# Designing a minibinder against a Collimonas carboxypeptidase regulatory-like domain

How can a small protein grip a surface where polar, charged and oily groups lie side by side? Each polar group it buries must give up water and find another partner, while each hydrophobic patch calls for a matching shape. The site considered here, on a carboxypeptidase regulatory-like domain-containing protein from Collimonas, posed that problem across strands rich in histidine, their adjoining loops and a short stretch of helix.

Target sequence, possibly one domain of the protein: MNKRTLFALSVLMSANLAFAADATQSRLQPTTSGVATYVSGGIGQDESTAIQQAAKDYSLTLEFVIKAAPKDEFTSDVQVKVSDAKHNSVLDTVSKGPFLLAQLPAGRYHIDAIKNGQTKAHDVTIKPGSHQHIMFEWSE

Starting minibinder, 76 residues: MTDEDWLEVQEFFDKVKHVLLRNSGSGDIIIDYEINDKEDIVKLYIEDPEEEKEVVMTFEEFKENKDFLFDYFTKQ

Here is the predicted structure of the unmutated complex.
Amino acid sequence: MNKRTLFALSVLMSANLAFAADATQSRLQPTTSGVATYVSGGIGQDESTAIQQAAKDYSLTLEFVIKAAPKDEFTSDVQVKVSDAKHNSVLDTVSKGPFLLAQLPAGRYHIDAIKNGQTKAHDVTIKPGSHQHIMFEWSE
Amino acid sequence: MTDEDWLEVQEFFDKVKHVLLRNSGSGDIIIDYEINDKEDIVKLYIEDPEEEKEVVMTFEEFKENKDFLFDYFTKQ
């Protein structure tokens, strides 16, 4: 009886470590949808560093925070809706971490970031060579 | 811009952000920046209910003036 328990525990520990590493790599893969290429993440130190370094390859970096003392707190599960100047939806997704990177063609865009039913909006103009970092902050 | 140059802008923005958000009340604050690597331009933008502050400069001007810029953005 004790021998079976020991073997099962060893197998589970090994499987969990491999699965965790694979899941982290999968979350950093970009998605292409129509004109937009985007990735969201930044949970944990390694992923946060990687996604912030990747920002130079994207026209937009969106950061999501809750105001707190003594420091702001990262948040996630933010619904992000981006529309172009003709009011066409070009991105509609839910963030997988406190950062969302998006590559969009040059043009004017409207961004709605929605957390717990509260919308923060931002208009942005994307020019060739521009890389914009925008922080969305909620009080709660 | 090099990877080190890019990181320098990100670290400056994070430093300013931590000071402002720690010191602010419950009001909304917009803290944004833009880099245009074709024009070698950095724009820093901070808005709160009382005041708007904006600086546009070359990356070389940014590097030369970081201490002044930090004081400019974080002073009350």

All structures here were computed, so every effect on binding is a prediction, not a measurement.

In the starting design, the binder's first strand ran alongside target residues H131 to M135, and its first helix reached from target K56 across to D72. Every replacement was made in the binder, and each design was built on and compared with the best so far, called the current lead.

## S26T + I31Q + D37A

With S26T + I31Q + D37A, predicted affinity fell sharply, and the complex could no longer be modelled reliably. Binder S26 had only grazed target K67, I31 had rested against target M135, and D37 had hydrogen-bonded to target H131 and the G129 backbone. Putting a polar glutamine beside methionine could have been costly, as could removing the aspartate side chain, but the effects could not be separated. The starting design remained the current lead.

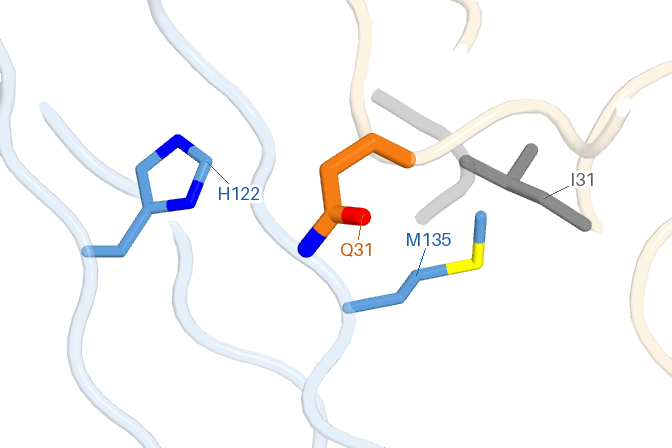
I31Q near target H122 and M135, with the old side chain in gray, the new one in orange and target residues in blue. The close-ups each come from a single predicted structure, whose polar contacts are dashed; the discussion ignores those that don't recur across predictions.

## D3S + E34M + N36F

Predicted affinity fell with D3S + E34M + N36F. In the binder's helix, serine gave up the salt bridge from D3 to target K56. On its strand, M34 kept glutamate's contacts with target S130 and Q132, while F36 lay against target K127 and S130 without asparagine's hydrogen bond to the P128 backbone. The binder shifted, gaining contacts around target F136 and S139 but loosening at G129. The lost polar pairings may have outweighed the gains, and the design was set aside.

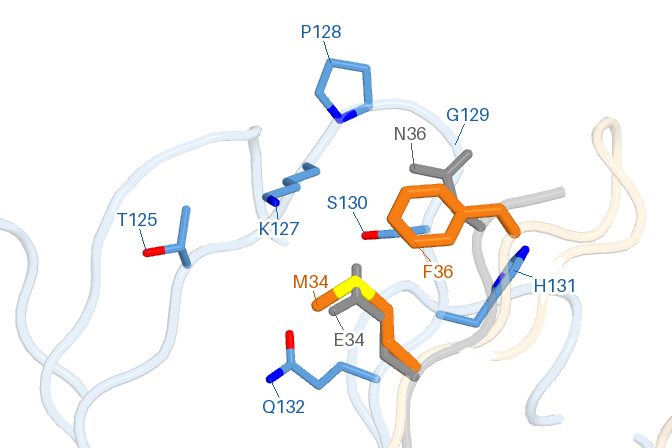
N36F and E34M beside target T125 and the stretch from K127 to Q132.

## K17L

K17L raised predicted affinity and became the current lead. In the binder's first helix, lysine had formed a salt bridge with target E63 and leaned on M135, whereas leucine merely brushed M135. The binder also moved: its D28 gained contacts with target K120 and S139, while contacts with target Q52 and A55 and a hydrogen bond to H131 disappeared. Since leucine itself touched so little, the benefit may have come from the new placement.

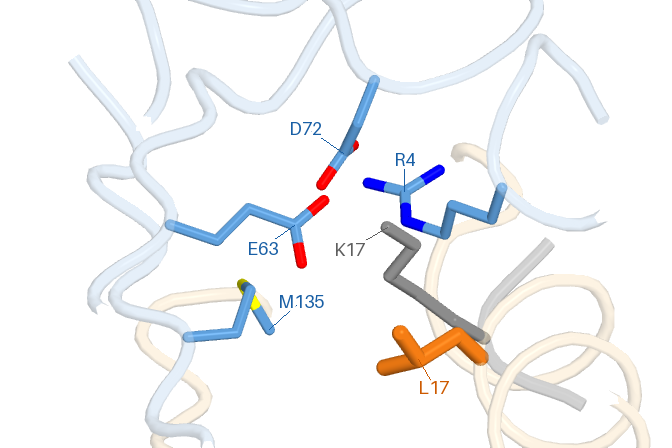
K17L with target R4, E63, D72 and M135.

## I30L

Predicted affinity held steady after I30L. Both isomers, on the binder's first strand, lay against target H122 and F136, suggesting that these rings accepted either branching pattern. Nearby, binder D28 and L30's other neighbor, I29, lost backbone hydrogen bonds around target E137, and D28 drew close to that residue's like charge, without apparent cost. Isoleucine was retained.

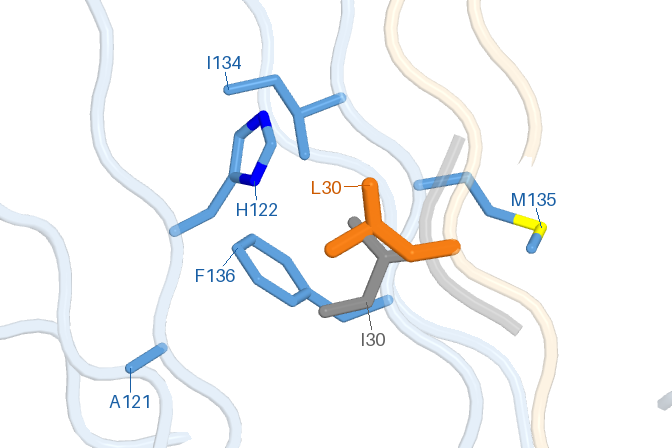
I30L among target A121, H122, I134, M135 and F136.

## W6F + L7F + I29L + Y33V

The combination W6F + L7F + I29L + Y33V brought a rise in predicted affinity. In the current lead, binder W6 had touched only target H131; F6 also reached A55 and K56. F7 met target Q53, where leucine had found no lasting partner. In the binder's loop, L29 preserved isoleucine's contacts with target M135 and E137.

Binder V33 kept the backbone pairing with target H133 but lost tyrosine's side-chain contacts, and binder Q10 and F13 engaged that histidine instead. The smaller residue may have let the helix settle closer. No replacement could be credited alone, and all four were carried forward.

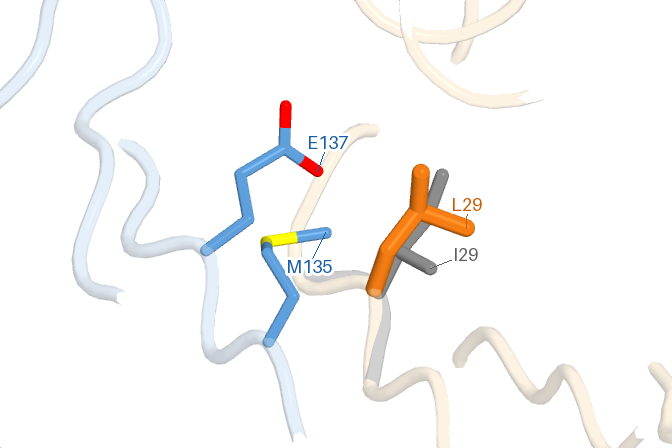
I29L next to target M135 and E137.

## D32L

D32L left predicted affinity essentially unchanged. Aspartate on the binder's strand had hydrogen-bonded to target H122 and touched I134, and leucine kept only the I134 contact. Either the hydrogen bond was worth little or the added hydrophobic surface made up for it. The current lead stood.

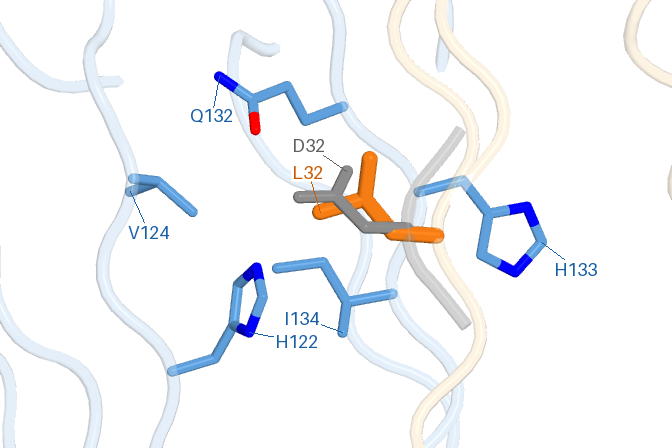
D32L facing target H122, V124 and Q132 to I134.

## E4S

There was no appreciable change in predicted affinity with E4S. Neither residue, near the start of the binder's first helix, had a persistent target contact, so removing the charge disturbed no evident pairing. The replacement was not kept.

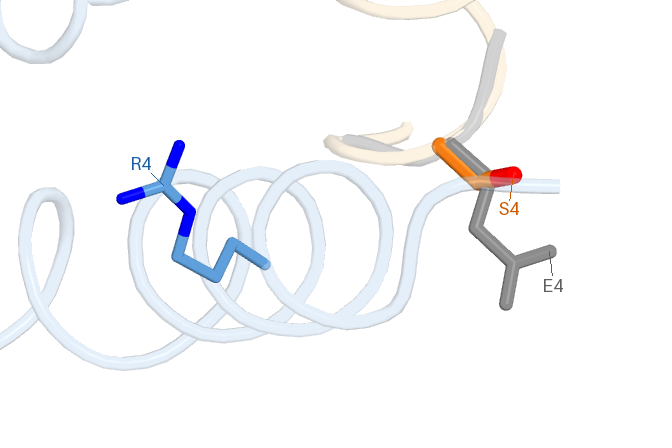
E4S with target R4.

## F7I

Predicted affinity dropped when F7I was introduced. The binder's phenylalanine had rested against target Q53, and isoleucine, like the original leucine, made no stable contact. A flat ring probably reached the target's helix where these shorter aliphatic side chains could not. F7 stayed in the current lead.

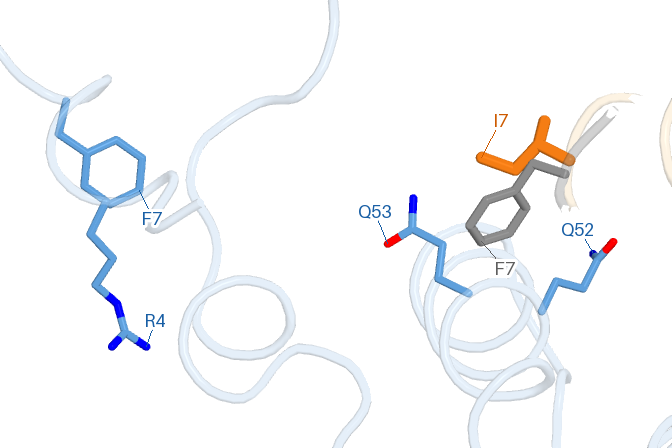
Binder replacement F7I with target R4, F7, Q52 and Q53.

## I35P

I35P caused a steep fall in predicted affinity and left no trustworthy model of the complex. Binder I35 had paired with target H131, backbone to backbone. Proline lacks an amide hydrogen and restricts backbone geometry, so it probably disrupted the pairing between the strands. It was discarded.

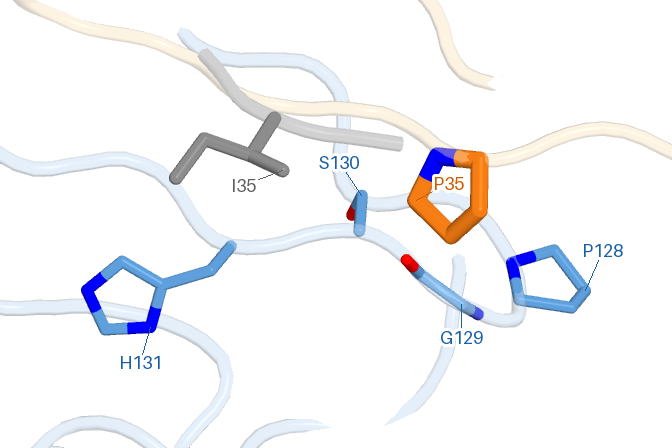
I35P laid onto the earlier design's pose, beside target P128 to H131.

## I31M

With I31M, predicted affinity rose. Like isoleucine, the binder's methionine paired with the backbone of target M135 and touched its side chain. The only new feature, binder D14 approaching the like-charged target E63, did not explain the gain. A flexible, unbranched hydrophobic chain may simply have fitted M135 more snugly. This design became the current lead.

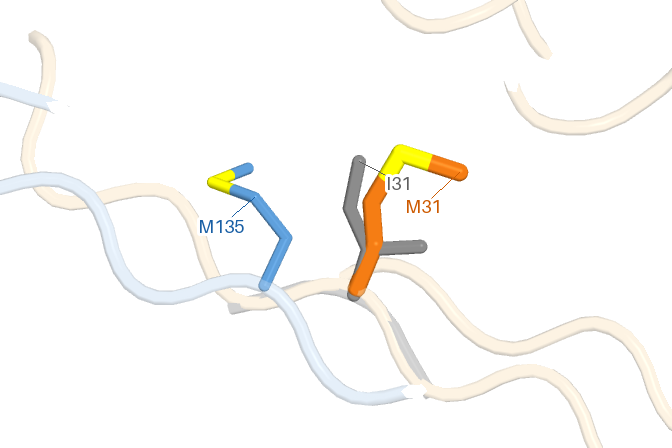
I31M against target M135.

## L17F + R22Q + D32K + N36Y

Together, L17F + R22Q + D32K + N36Y lowered predicted affinity. Binder F17 added target E63 and V65 to leucine's M135 contact, and Q22 stayed against target K71 without arginine's like charge. K32 preserved aspartate's contacts with target H122 and I134, while Y36 added target K127 to asparagine's S130 contact.

Elsewhere, binder D28 lost contacts with target K120 and S139, and binder I30 left target H122. The bulkier residues may have gained local contact at the expense of overall fit, though none could be singled out. None was kept.

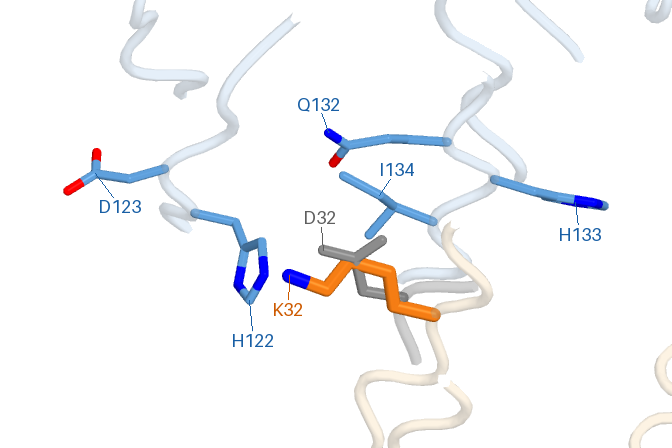
D32K near target H122, D123 and Q132 to I134.

## K75E

Predicted affinity was about the same with K75E. This position, at the binder's C-terminal end, had no regular contact with the target under either charge, which probably explained the indifference. Lysine remained.

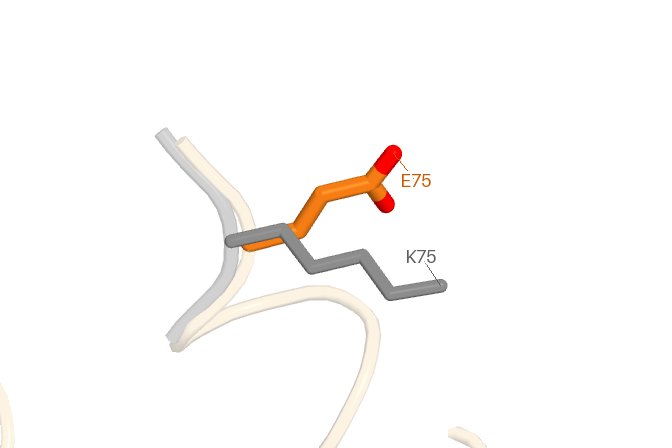
K75E, with no target residue close enough to be drawn.

## L17K + D32S + K38I

A rise in predicted affinity followed L17K + D32S + K38I, and all three entered the current lead. Binder K17 restored the salt bridge to target E63 while still touching M135. S32 kept aspartate's contact with target I134 but not H122, and I38 took over lysine's place against target P128 and G129, a plausible setting for a hydrophobic group. Binder F13 and L21 also closed around target M135, although L21 lost its backbone bond to target D72.

Removing K17 had helped earlier, so its value may have depended on the surrounding residues, or the other replacements may have supplied this gain.

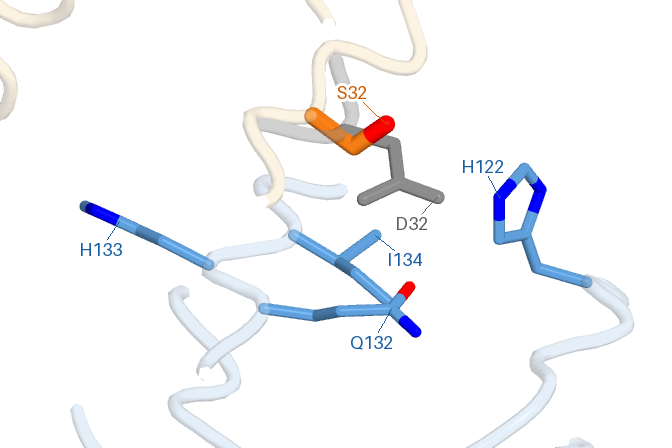
D32S with target H122 and Q132 to I134.

## D28S

D28S hardly moved predicted affinity. In the binder's loop, aspartate had formed a salt bridge with target K120 and hydrogen bonds with S139. Serine hydrogen-bonded to K120 and kept the backbone bond to target E137, while binder G27 paired with the S139 backbone. One polar network apparently stood in for another, and D28 was retained.

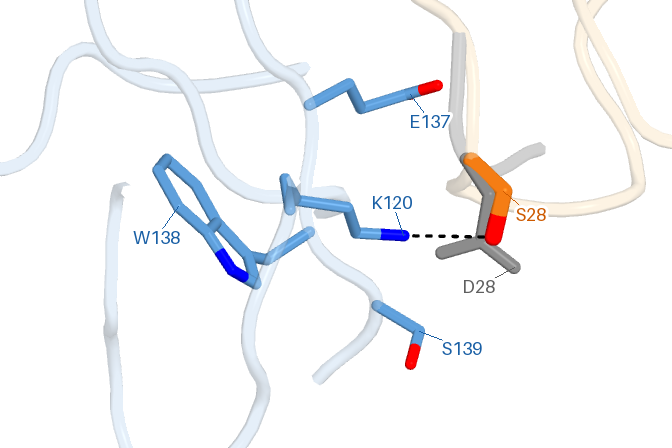
D28S among target K120, E137, W138 and S139.

## R22E

Reversing a charge with R22E had no clear effect on predicted affinity. By then, this position in the binder's helix had lost its contact with target K71, and glutamate formed no lasting salt bridge there. The current lead was unchanged.

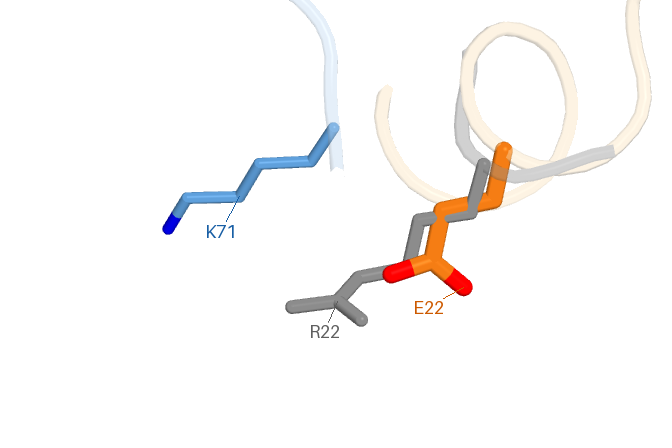
R22E with target K71.

## F13D

Predicted affinity plunged with F13D, and no dependable binding arrangement emerged. From the binder's helix, F13 had covered target H133 and M135. Aspartate removed that broad nonpolar surface and would have put a charge where it was likely hard to hydrate. Phenylalanine stayed.

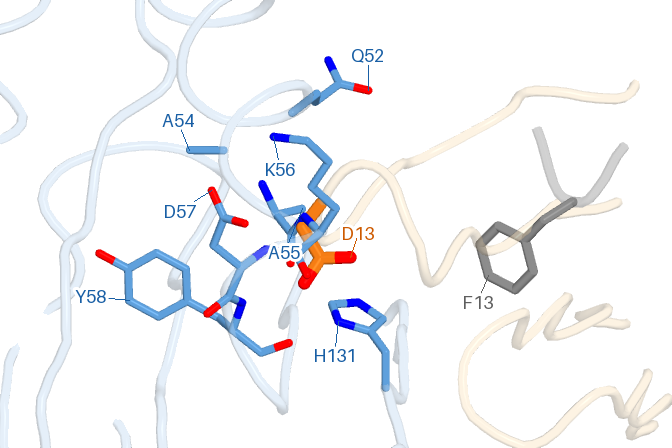
F13D laid onto the earlier design's pose, with target Q52, A54 to Y58 and H131.

## I41T

I41T made little difference to predicted affinity. Neither side chain, on the binder's second strand, consistently reached the target. Small rearrangements elsewhere, including loss of the salt bridge between binder E39 and target K127, carried no evident net cost. The replacement was not adopted.

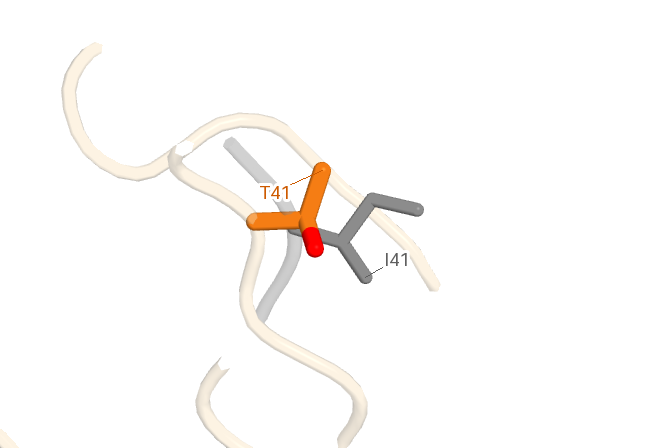
I41T, with no target residue near enough to be shown.

## D37P

After D37P, predicted affinity stayed level. Proline only skimmed target G129, losing the backbone bond that binder D37 had made there, and binder N36 and I38 also lost contacts with that target loop. Unlike position 35, position 37 lay in a loop beyond the paired strand, which may explain why proline was tolerated. The current lead kept D37.

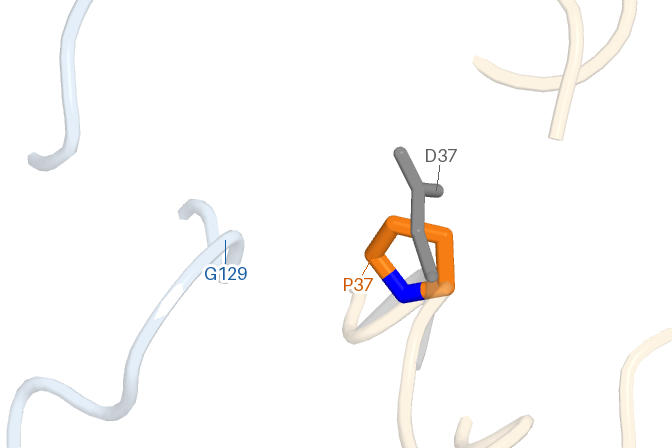
D37P beside target G129.

## The final design

The best design overall carried W6F + L7F + I29L + I31M + D32S + Y33V + K38I, with position 17 back at lysine. Its predicted affinity was far above that of the starting design, and its interface was modelled with confidence.

Final sequence: MTDEDFFEVQEFFDKVKHVLLRNSGSGDLIMSVEINDIEDIVKLYIEDPEEEKEVVMTFEEFKENKDFLFDYFTKQ

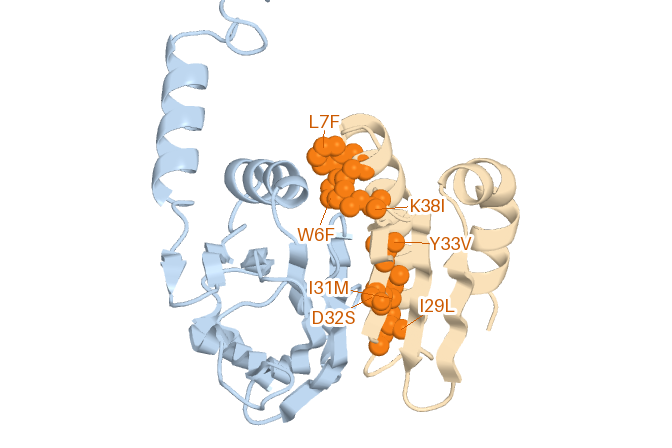
The whole final complex, with the target in pale blue, the binder in pale orange and side chains that differ from the start as orange spheres.

## What this target wants from a binder

The predictions favored a strand paired along the target's edge, with binder positions 29, 31, 33 and 35 making backbone hydrogen bonds to target E137, M135, H133 and H131. They also favored hydrophobic cover for target M135, supplied by binder F13, L21, L29 and M31, with methionine preferred to isoleucine at 31. On the binder's helix, an aromatic ring at 7 suited target Q53. F6, V33 and I38 belonged to favorable combinations but were never tested alone.

Polar contacts were more negotiable. Binder position 28 accepted aspartate or serine near target K120, position 32 tolerated losing its hydrogen bond to target H122, and the salt bridge from binder K17 to target E63 was not consistently beneficial. Single replacements at binder positions 4, 22, 41 and 75 offered nothing.

The predictions argued most strongly against proline within the paired strand and aspartate in place of F13. Glutamine at 31 and aromatic residues at 36 also deserved caution, although they appeared only alongside other replacements.